Designing a minibinder against LptE

Target sequence: MRKMVIFGALLLVGCCGYSTRALLPSYLKTIYISDVENKTLRPLLAENLRDGVVLAFTRSGRLRVSSDASADLVLRVSITGYRRTAAVYDASRNVSQWKYELRFESQCRDQVKNTVLWDDRKTTSEVLDAELDEEEGIRKLLERAADEIVRSTLLAW

Starting binder sequence: SILEELEKQREFILKFIDEKKKQIEELKKNPKAEKNREFKERINKGAIKVLKIVNIEIKIVKILLQ

The two are predicted to dock like this:
């Protein structure tokens, strides 16, 4: 009975580390999130996306986010476009749902092997109720984009 | 070691939370920035939750290393 309790506690600690890092090579432990470039006319997208990406990597627990650019991985993101378009109209011909789109380019570099781990151009989208104000829609869009960036990094193997 | 890595993660999260708190206080001075402040508060709330998890993990690892 004592061995099963100790074994269970070890599995909990190992499970968090083991299952979250099953796809990553063991030499990759840290990631630096570079300042996000904003090529659009809409302010605050880059700062808020960077905050979302930092939080998303921190939540994943698979890579430690570092303040040091000499980290094992370096992520660079450039926001190239944002738009909101009508997606659905109601019976009175008013917009009932908006489609939010964020275009961005991302590159993740492996600095240990000096190679590009992945790069991509992506459009992330959300269709949201028109009663939601645009700033809240943008926040949801940025959270989705951040989650996609984290998944791209963790699944690049 | 795993404890050393967890402590580095905790230190980073604490600095991130402190940075967001300062940004939130600055944004409170501008009523036109309410939506951005709310976003930063959501980010900080998420970071505080991660900090709680990391603190628990550190406690567990310290017990296991005894």
């Amino acid at each position: 009975m004592r061995k099963m309790v100790i074994f269970g506690a070890l599995l909990l600690v190992g499970c968090c580390g083991y299952s979250t890092r099953a796809l990553l090579p063991s030499y990759l432990k840290t990631i630096y999130i570079s300042d996000v470039e904003n090529k659009t006319l809409r302010p605050l997208l880059a700062e808020n996306l960077r905050d979302g990406v930092v939080l998303a990597f921190t939540r994943s627990g698979r890579l430690r986010v570092s303040s040091d650019a000499s980290a094992d991985l370096v992520l660079r993101v450039s926001i190239t476009g944002y738009r909101r378009t009508a997606a659905v109209y109601d019976a009175s011909r008013n917009v009932s749902q908006w489609k939010y789109e964020l275009r961005f380019e991302s590159q993740c570099r492996d600095q240990v092997k000096n190679t590009v781990l992945w790069d991509d151009r992506k459009t992330t989208s959300e269709v949201l109720d028109a009663e939601l104000d645009e700033e809240e829609g943008i926040r949801k869009l940025l959270e989705r984009a951040a989650d996609e960036i984290v998944r791209s990094t963790l699944l690049a193997w | 070691s795993i404890l050393e890595e967890l402590e580095k993660q905790r230190e980073f999260i604490l600095k991130f939370i402190d940075e967001k708190k300062k940004q939130i206080e600055e944004l409170k001075k501008n009523p036109k920035a309410e939506k951005n402040r709310e976003f930063k508060e959501r980010i900080n709330k998420g970071a505080i939750k991660v900090l709680k998890i990391v603190n628990i993990e550190i406690k567990i690892v310290k017990i296991l290393l005894q």

The target was the bacterial LPS-assembly lipoprotein LptE, and the binder was a 66-residue miniprotein that met it with two helices. The site ran along a target helix bearing E47, N48, D51, V54, L55, T58 and R59, and took in L44 and the loop from R64 to S67. A second patch lay around target D133, E136 and R139, and a third near target L10.

All structures and binding changes here came from a computational model, and none was measured. Each variant was made from, and compared with, the best design so far, called the reference.

The first variant changed K to H at position 20, in the binder's first helix. Predicted binding fell sharply. K20 had rested against target D51 and formed a salt bridge with it, whereas the variant could not be placed reliably on the target. Histidine is shorter and mostly uncharged at neutral pH, so it probably could not replace that pairing.

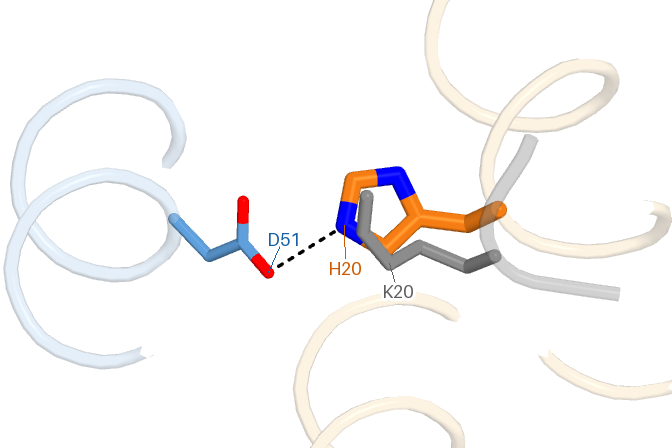
K to H at position 20 beside target D51, with the old side chain in gray, the new one in orange and target residues in blue. These views use one predicted model apiece and draw its polar contacts as dashes; only those that persist from model to model count as bonds in the text.

Given L to W at position 64, near the end of the second helix, predicted binding stayed level. The leucine had touched target L10, while tryptophan found no consistent partner. Losing this contact apparently cost little, and the reference was kept.

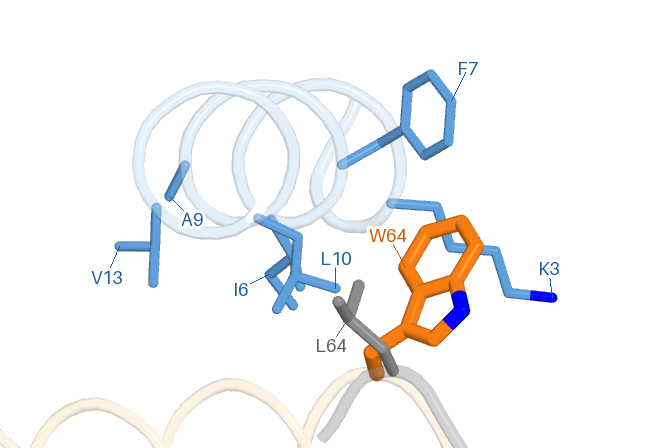
L to W at position 64, with target I6, F7, A9 and L10.

Following F to Y at position 12 and K to Y at position 40, the target was predicted to be bound far worse. Binder F12 had lain against target V54, V65 and S66. Binder K40 had formed salt bridges with target E47 and D51 and a hydrogen bond to N48. The variant had no dependable binding pose, and the loss could not be assigned to either mutation.

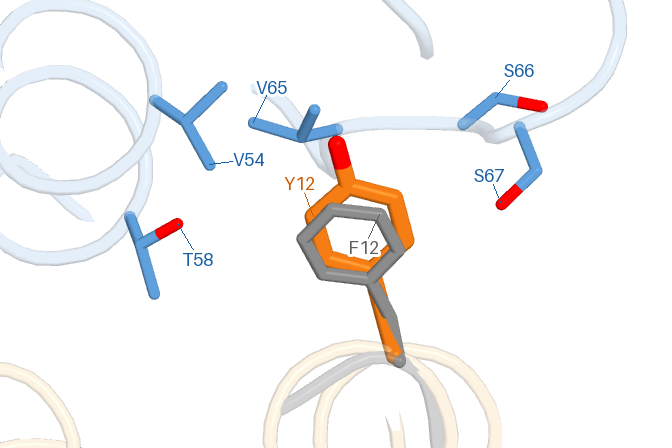
F to Y at position 12, laid onto the reference pose near target V54, V65 and S66.

The effect of G to E at position 46, in the second helix, was better predicted binding. Glycine had only grazed target L55 and R59. Glutamate settled against L55, and binder F39 gained a contact with target L142. The side chain plausibly filled empty space while placing a negative charge near R59, and replacing glycine may also have steadied the helix. This variant became the reference.

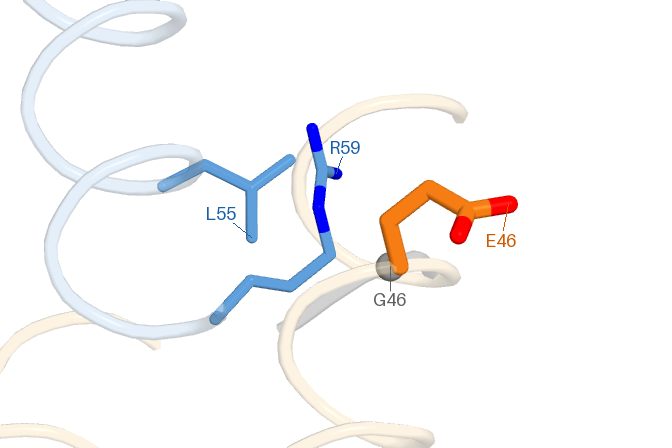
G to E at position 46, with target L55 and R59.

The next mutation was L to F at position 64, and predicted binding was about the same. In the current reference the leucine had no persistent contact. Phenylalanine reached target I6, but this brought no evident benefit and was not carried forward.

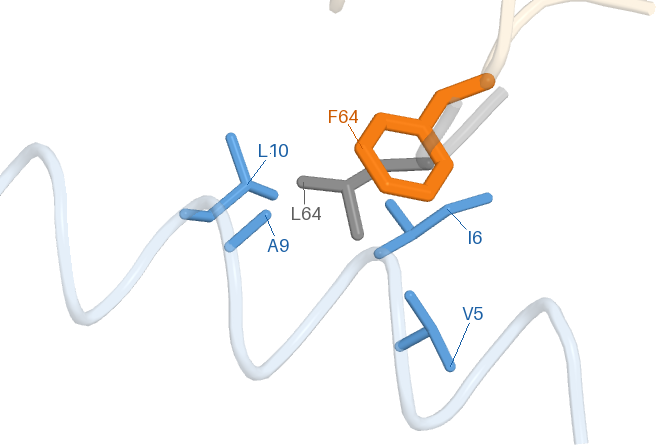
L to F at position 64, with target I6, A9 and L10.

With K to L at position 40, predicted binding dropped steeply. Leucine merely brushed target N48 and D51, losing the salt bridges to E47 and D51 and the hydrogen bond to N48. Binder F39 also lost target L142, and binder I43 lost D51. This acidic patch appeared to need a long, positively charged partner, a role no hydrocarbon side chain can fill.

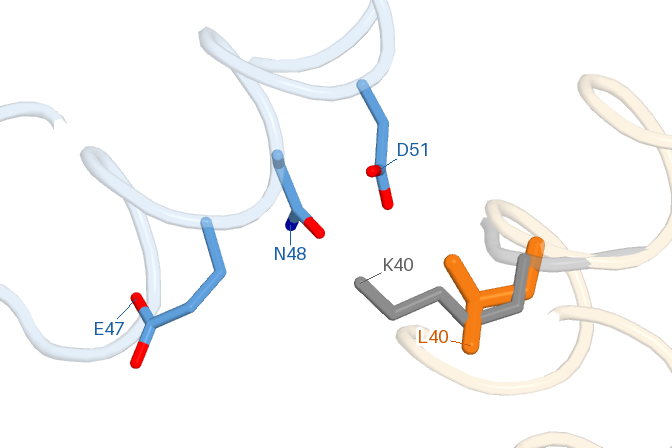
K to L at position 40, with target E47, N48 and D51.

After N to L at position 36 and R to Y at position 42, the target was expected to be bound less well. Binder L36 kept the contact with target L44 but could not hydrogen-bond to N48, and binder K40 lost its own bond to N48. Binder Y42 stayed against target R139 and traded a salt bridge with E136 for a hydrogen bond to E143. Binder E46 gained a salt bridge with target R59, but the gains evidently fell short. Either mutation could have caused the decline.

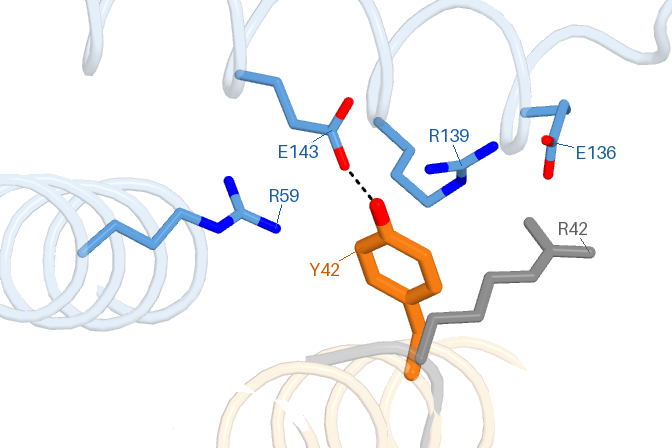
R to Y at position 42, with target E136, R139 and E143.

On its own, N to M at position 36 greatly reduced predicted binding. Methionine touched target L44, E47 and N48, more neighbours than asparagine had, but gave up the hydrogen bond to N48. Binder K40 lost its bond to N48 too, while binder I43 and V50 lost target D51 and T58, respectively. Extra nonpolar contact seemed a poor substitute for a polar partner to N48.

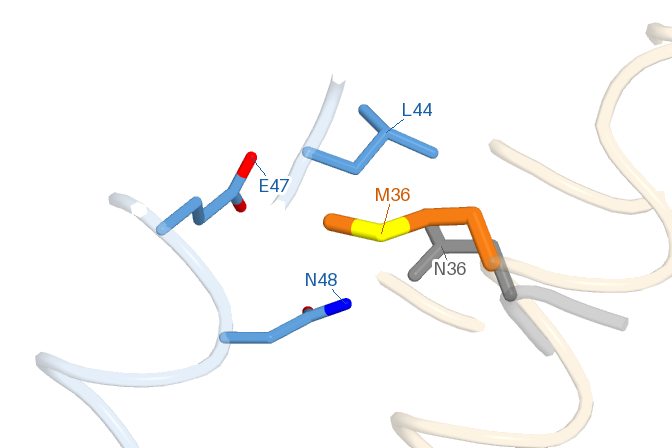
N to M at position 36, with target L44, E47 and N48.

Another variant combined Q to R at position 9 with K to P at position 35, and the prediction was essentially unchanged. Binder Q9 had made only glancing contacts, whereas arginine hydrogen-bonded to the backbone of target T58 and lay against G61 and R64. Proline at position 35 kept a contact with target E135 but lost the salt bridge to D133. A gain and a loss may have cancelled, or both may have been minor. Neither mutation was kept from this variant.

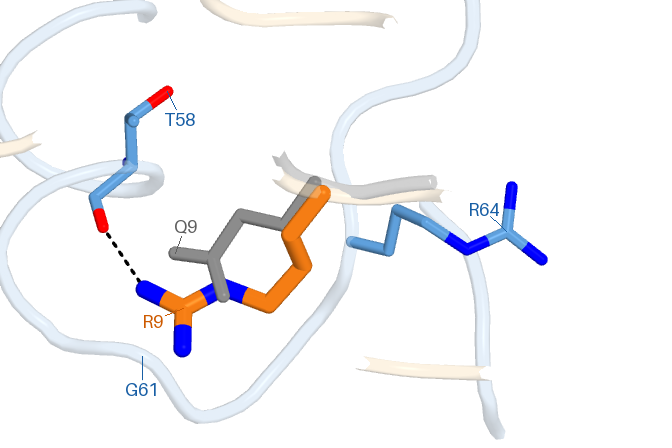
Q to R at position 9, with target T58, G61 and R64.

Given Q to R at position 9 together with F to E at position 12, predicted binding rose. Binder R9 again bonded to the backbone of target T58. Where F12 had touched target V54 and V65, glutamate lay along R64 and S66 and hydrogen-bonded to both the backbone and side chain of S67. Binder I43 gained target L55, while binder F39 lost L142. A carboxylate suits a loop offering backbone NH and hydroxyl groups, although neither mutation was tested alone. Both entered the new reference.

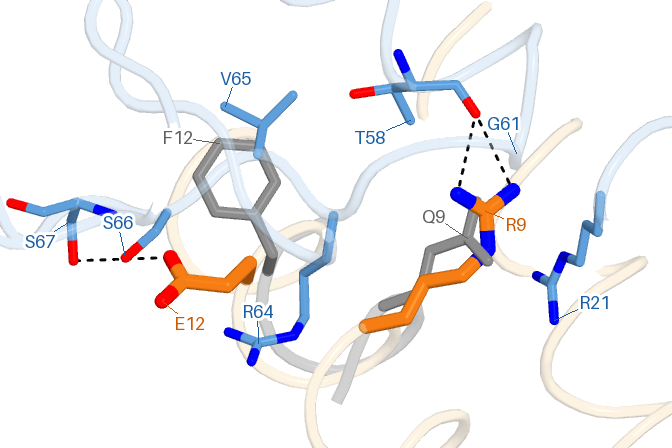
F to E at position 12 and Q to R at position 9, with target T58, R64, S66 and S67.

Following E to W at position 12 and K to N at position 40, predicted binding was far weaker. No trustworthy pose emerged. The mutations removed both the carboxylate that had bonded to target S67 and the charge that had paired with target E47 and D51. The earlier leucine result suggested that losing binder K40 could suffice, so this said little about tryptophan itself.

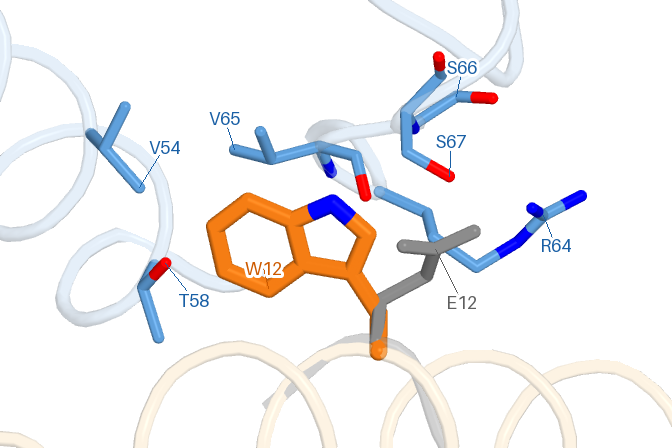
E to W at position 12, laid onto the reference pose near target R64, S66 and S67.

The effect of N to Q at position 36 was an improvement in predicted binding. Glutamine kept both the contact with target L44 and the hydrogen bond to N48, while binder I43 lost target L55. These contacts did not explain the gain. Unlike leucine and methionine, glutamine preserves the amide, and its extra length or greater preference for helices may have helped. It was carried into the reference.

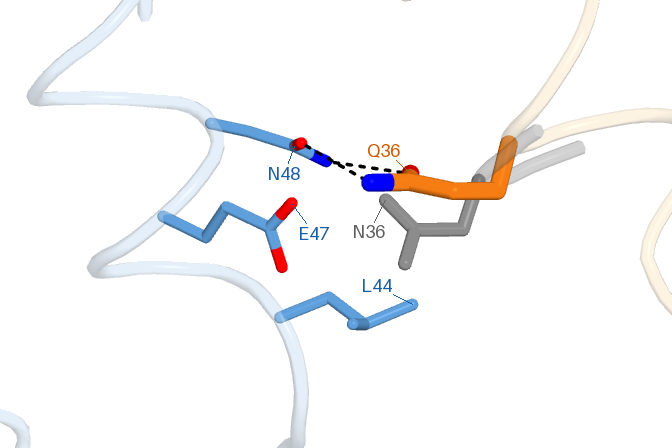
N to Q at position 36, with target L44, E47 and N48.

The next change was F to S at position 39, and the outcome was a large predicted decline. The ring had lain against target N48 and R139, spanning two parts of the site. Serine scarcely reached N48 and lost R139, presumably leaving a gap between them.

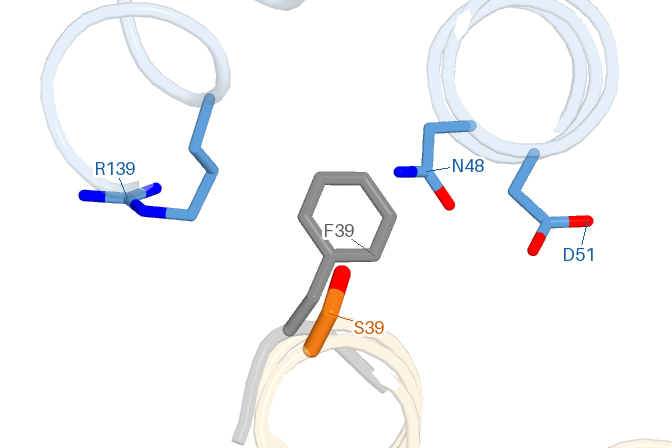
F to S at position 39, with target N48, D51 and R139.

With F to R at position 39, predicted binding also fell sharply. Arginine kept target N48 and formed a salt bridge with E135, but lost R139, whose positive charge may have repelled it. Since both a small and a long polar residue fared badly, the position seemed to favor a broad nonpolar face.

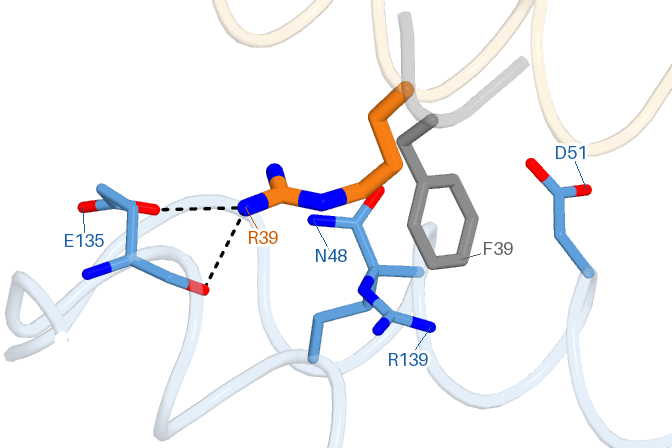
F to R at position 39, with target N48, E135 and R139.

After I to Y at position 43, the target was predicted to be bound worse. Isoleucine had touched only target D51. Tyrosine added G52, L55 and a hydrogen bond to the backbone of N48, so the contacts alone did not account for the decline. The larger ring may have been awkward to fit so close to the target helix.

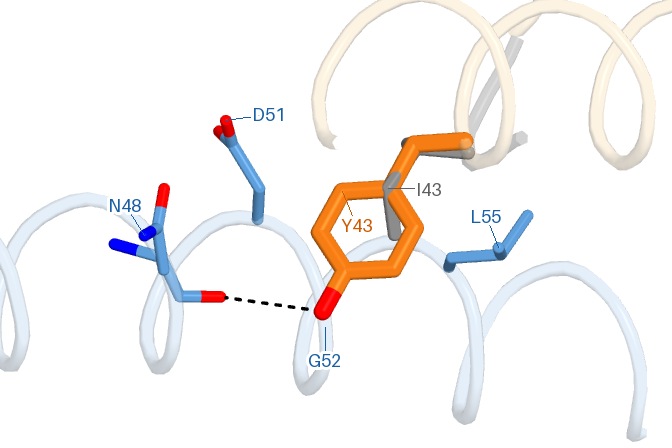
I to Y at position 43, with target N48, D51, G52 and L55.

Changing I to N at position 60 left predicted binding comparable to the reference. Isoleucine had just skimmed target A9, and asparagine made no lasting contact, so there was probably little to lose. The isoleucine was retained.

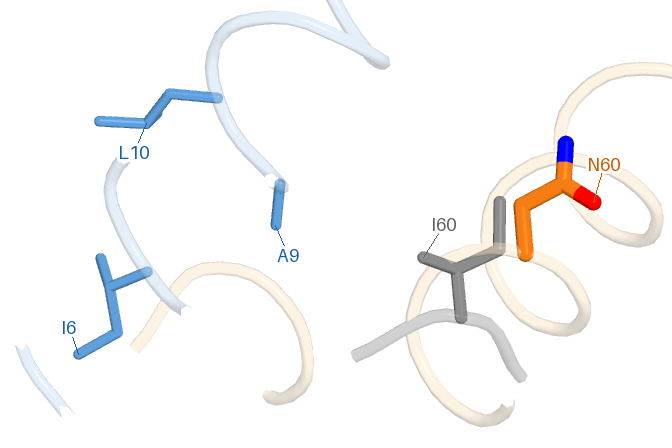
I to N at position 60, with target I6, A9 and L10.

A further variant carried E to V at position 57 and L to I at position 64, with no real change in predicted binding. Neither residue at position 57 engaged the target consistently, and isoleucine at 64 loosened the contact with target L10. This end of the binder again appeared tolerant, and the reference stood.

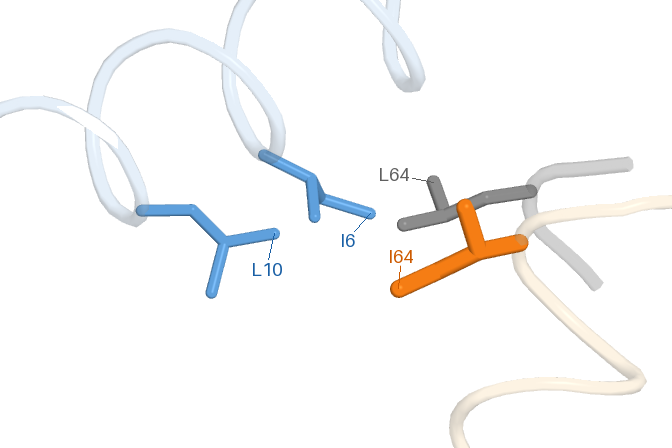
L to I at position 64, with target I6 and L10.

The best design overall carried four mutations: Q to R at position 9, F to E at 12, N to Q at 36 and G to E at 46. Its predicted binding was far better than that of the start, and its interface was modelled with confidence.

Final binder sequence: SILEELEKRREEILKFIDEKKKQIEELKKNPKAEKQREFKERINKEAIKVLKIVNIEIKIVKILLQ

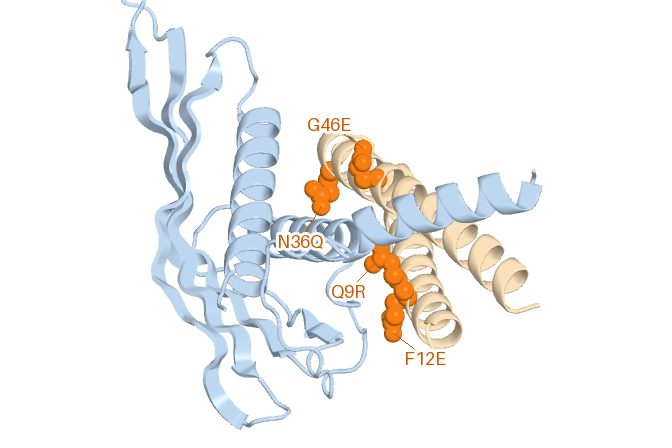
The final complex, with the target in pale blue, the binder in pale orange and the side chains that differ from the start as orange spheres.

The predictions favored a binder that met the target's acidic E47 and D51 with positive charge, supplied by lysines at positions 20 and 40. They favored an amide at position 36, preferably glutamine, to hydrogen-bond with target N48, and phenylalanine at 39 against target N48 and R139. Isoleucine was preferred to tyrosine at position 43. Glutamate at 46 lay against target L55 and, in the final model, paired with R59. Arginine at 9 and glutamate at 12 were favored as a pair, bonding to target T58 and S67, respectively.

The changes to avoid, by these predictions, were removing either lysine's charge, making position 36 nonpolar, and replacing the ring at 39 with a small or positive side chain. Positions 57, 60 and 64 tolerated the substitutions tried but offered no gain. Additional contacts were not enough in themselves, and the favored side chains were those that matched their target neighbours in charge, hydrogen bonding and size.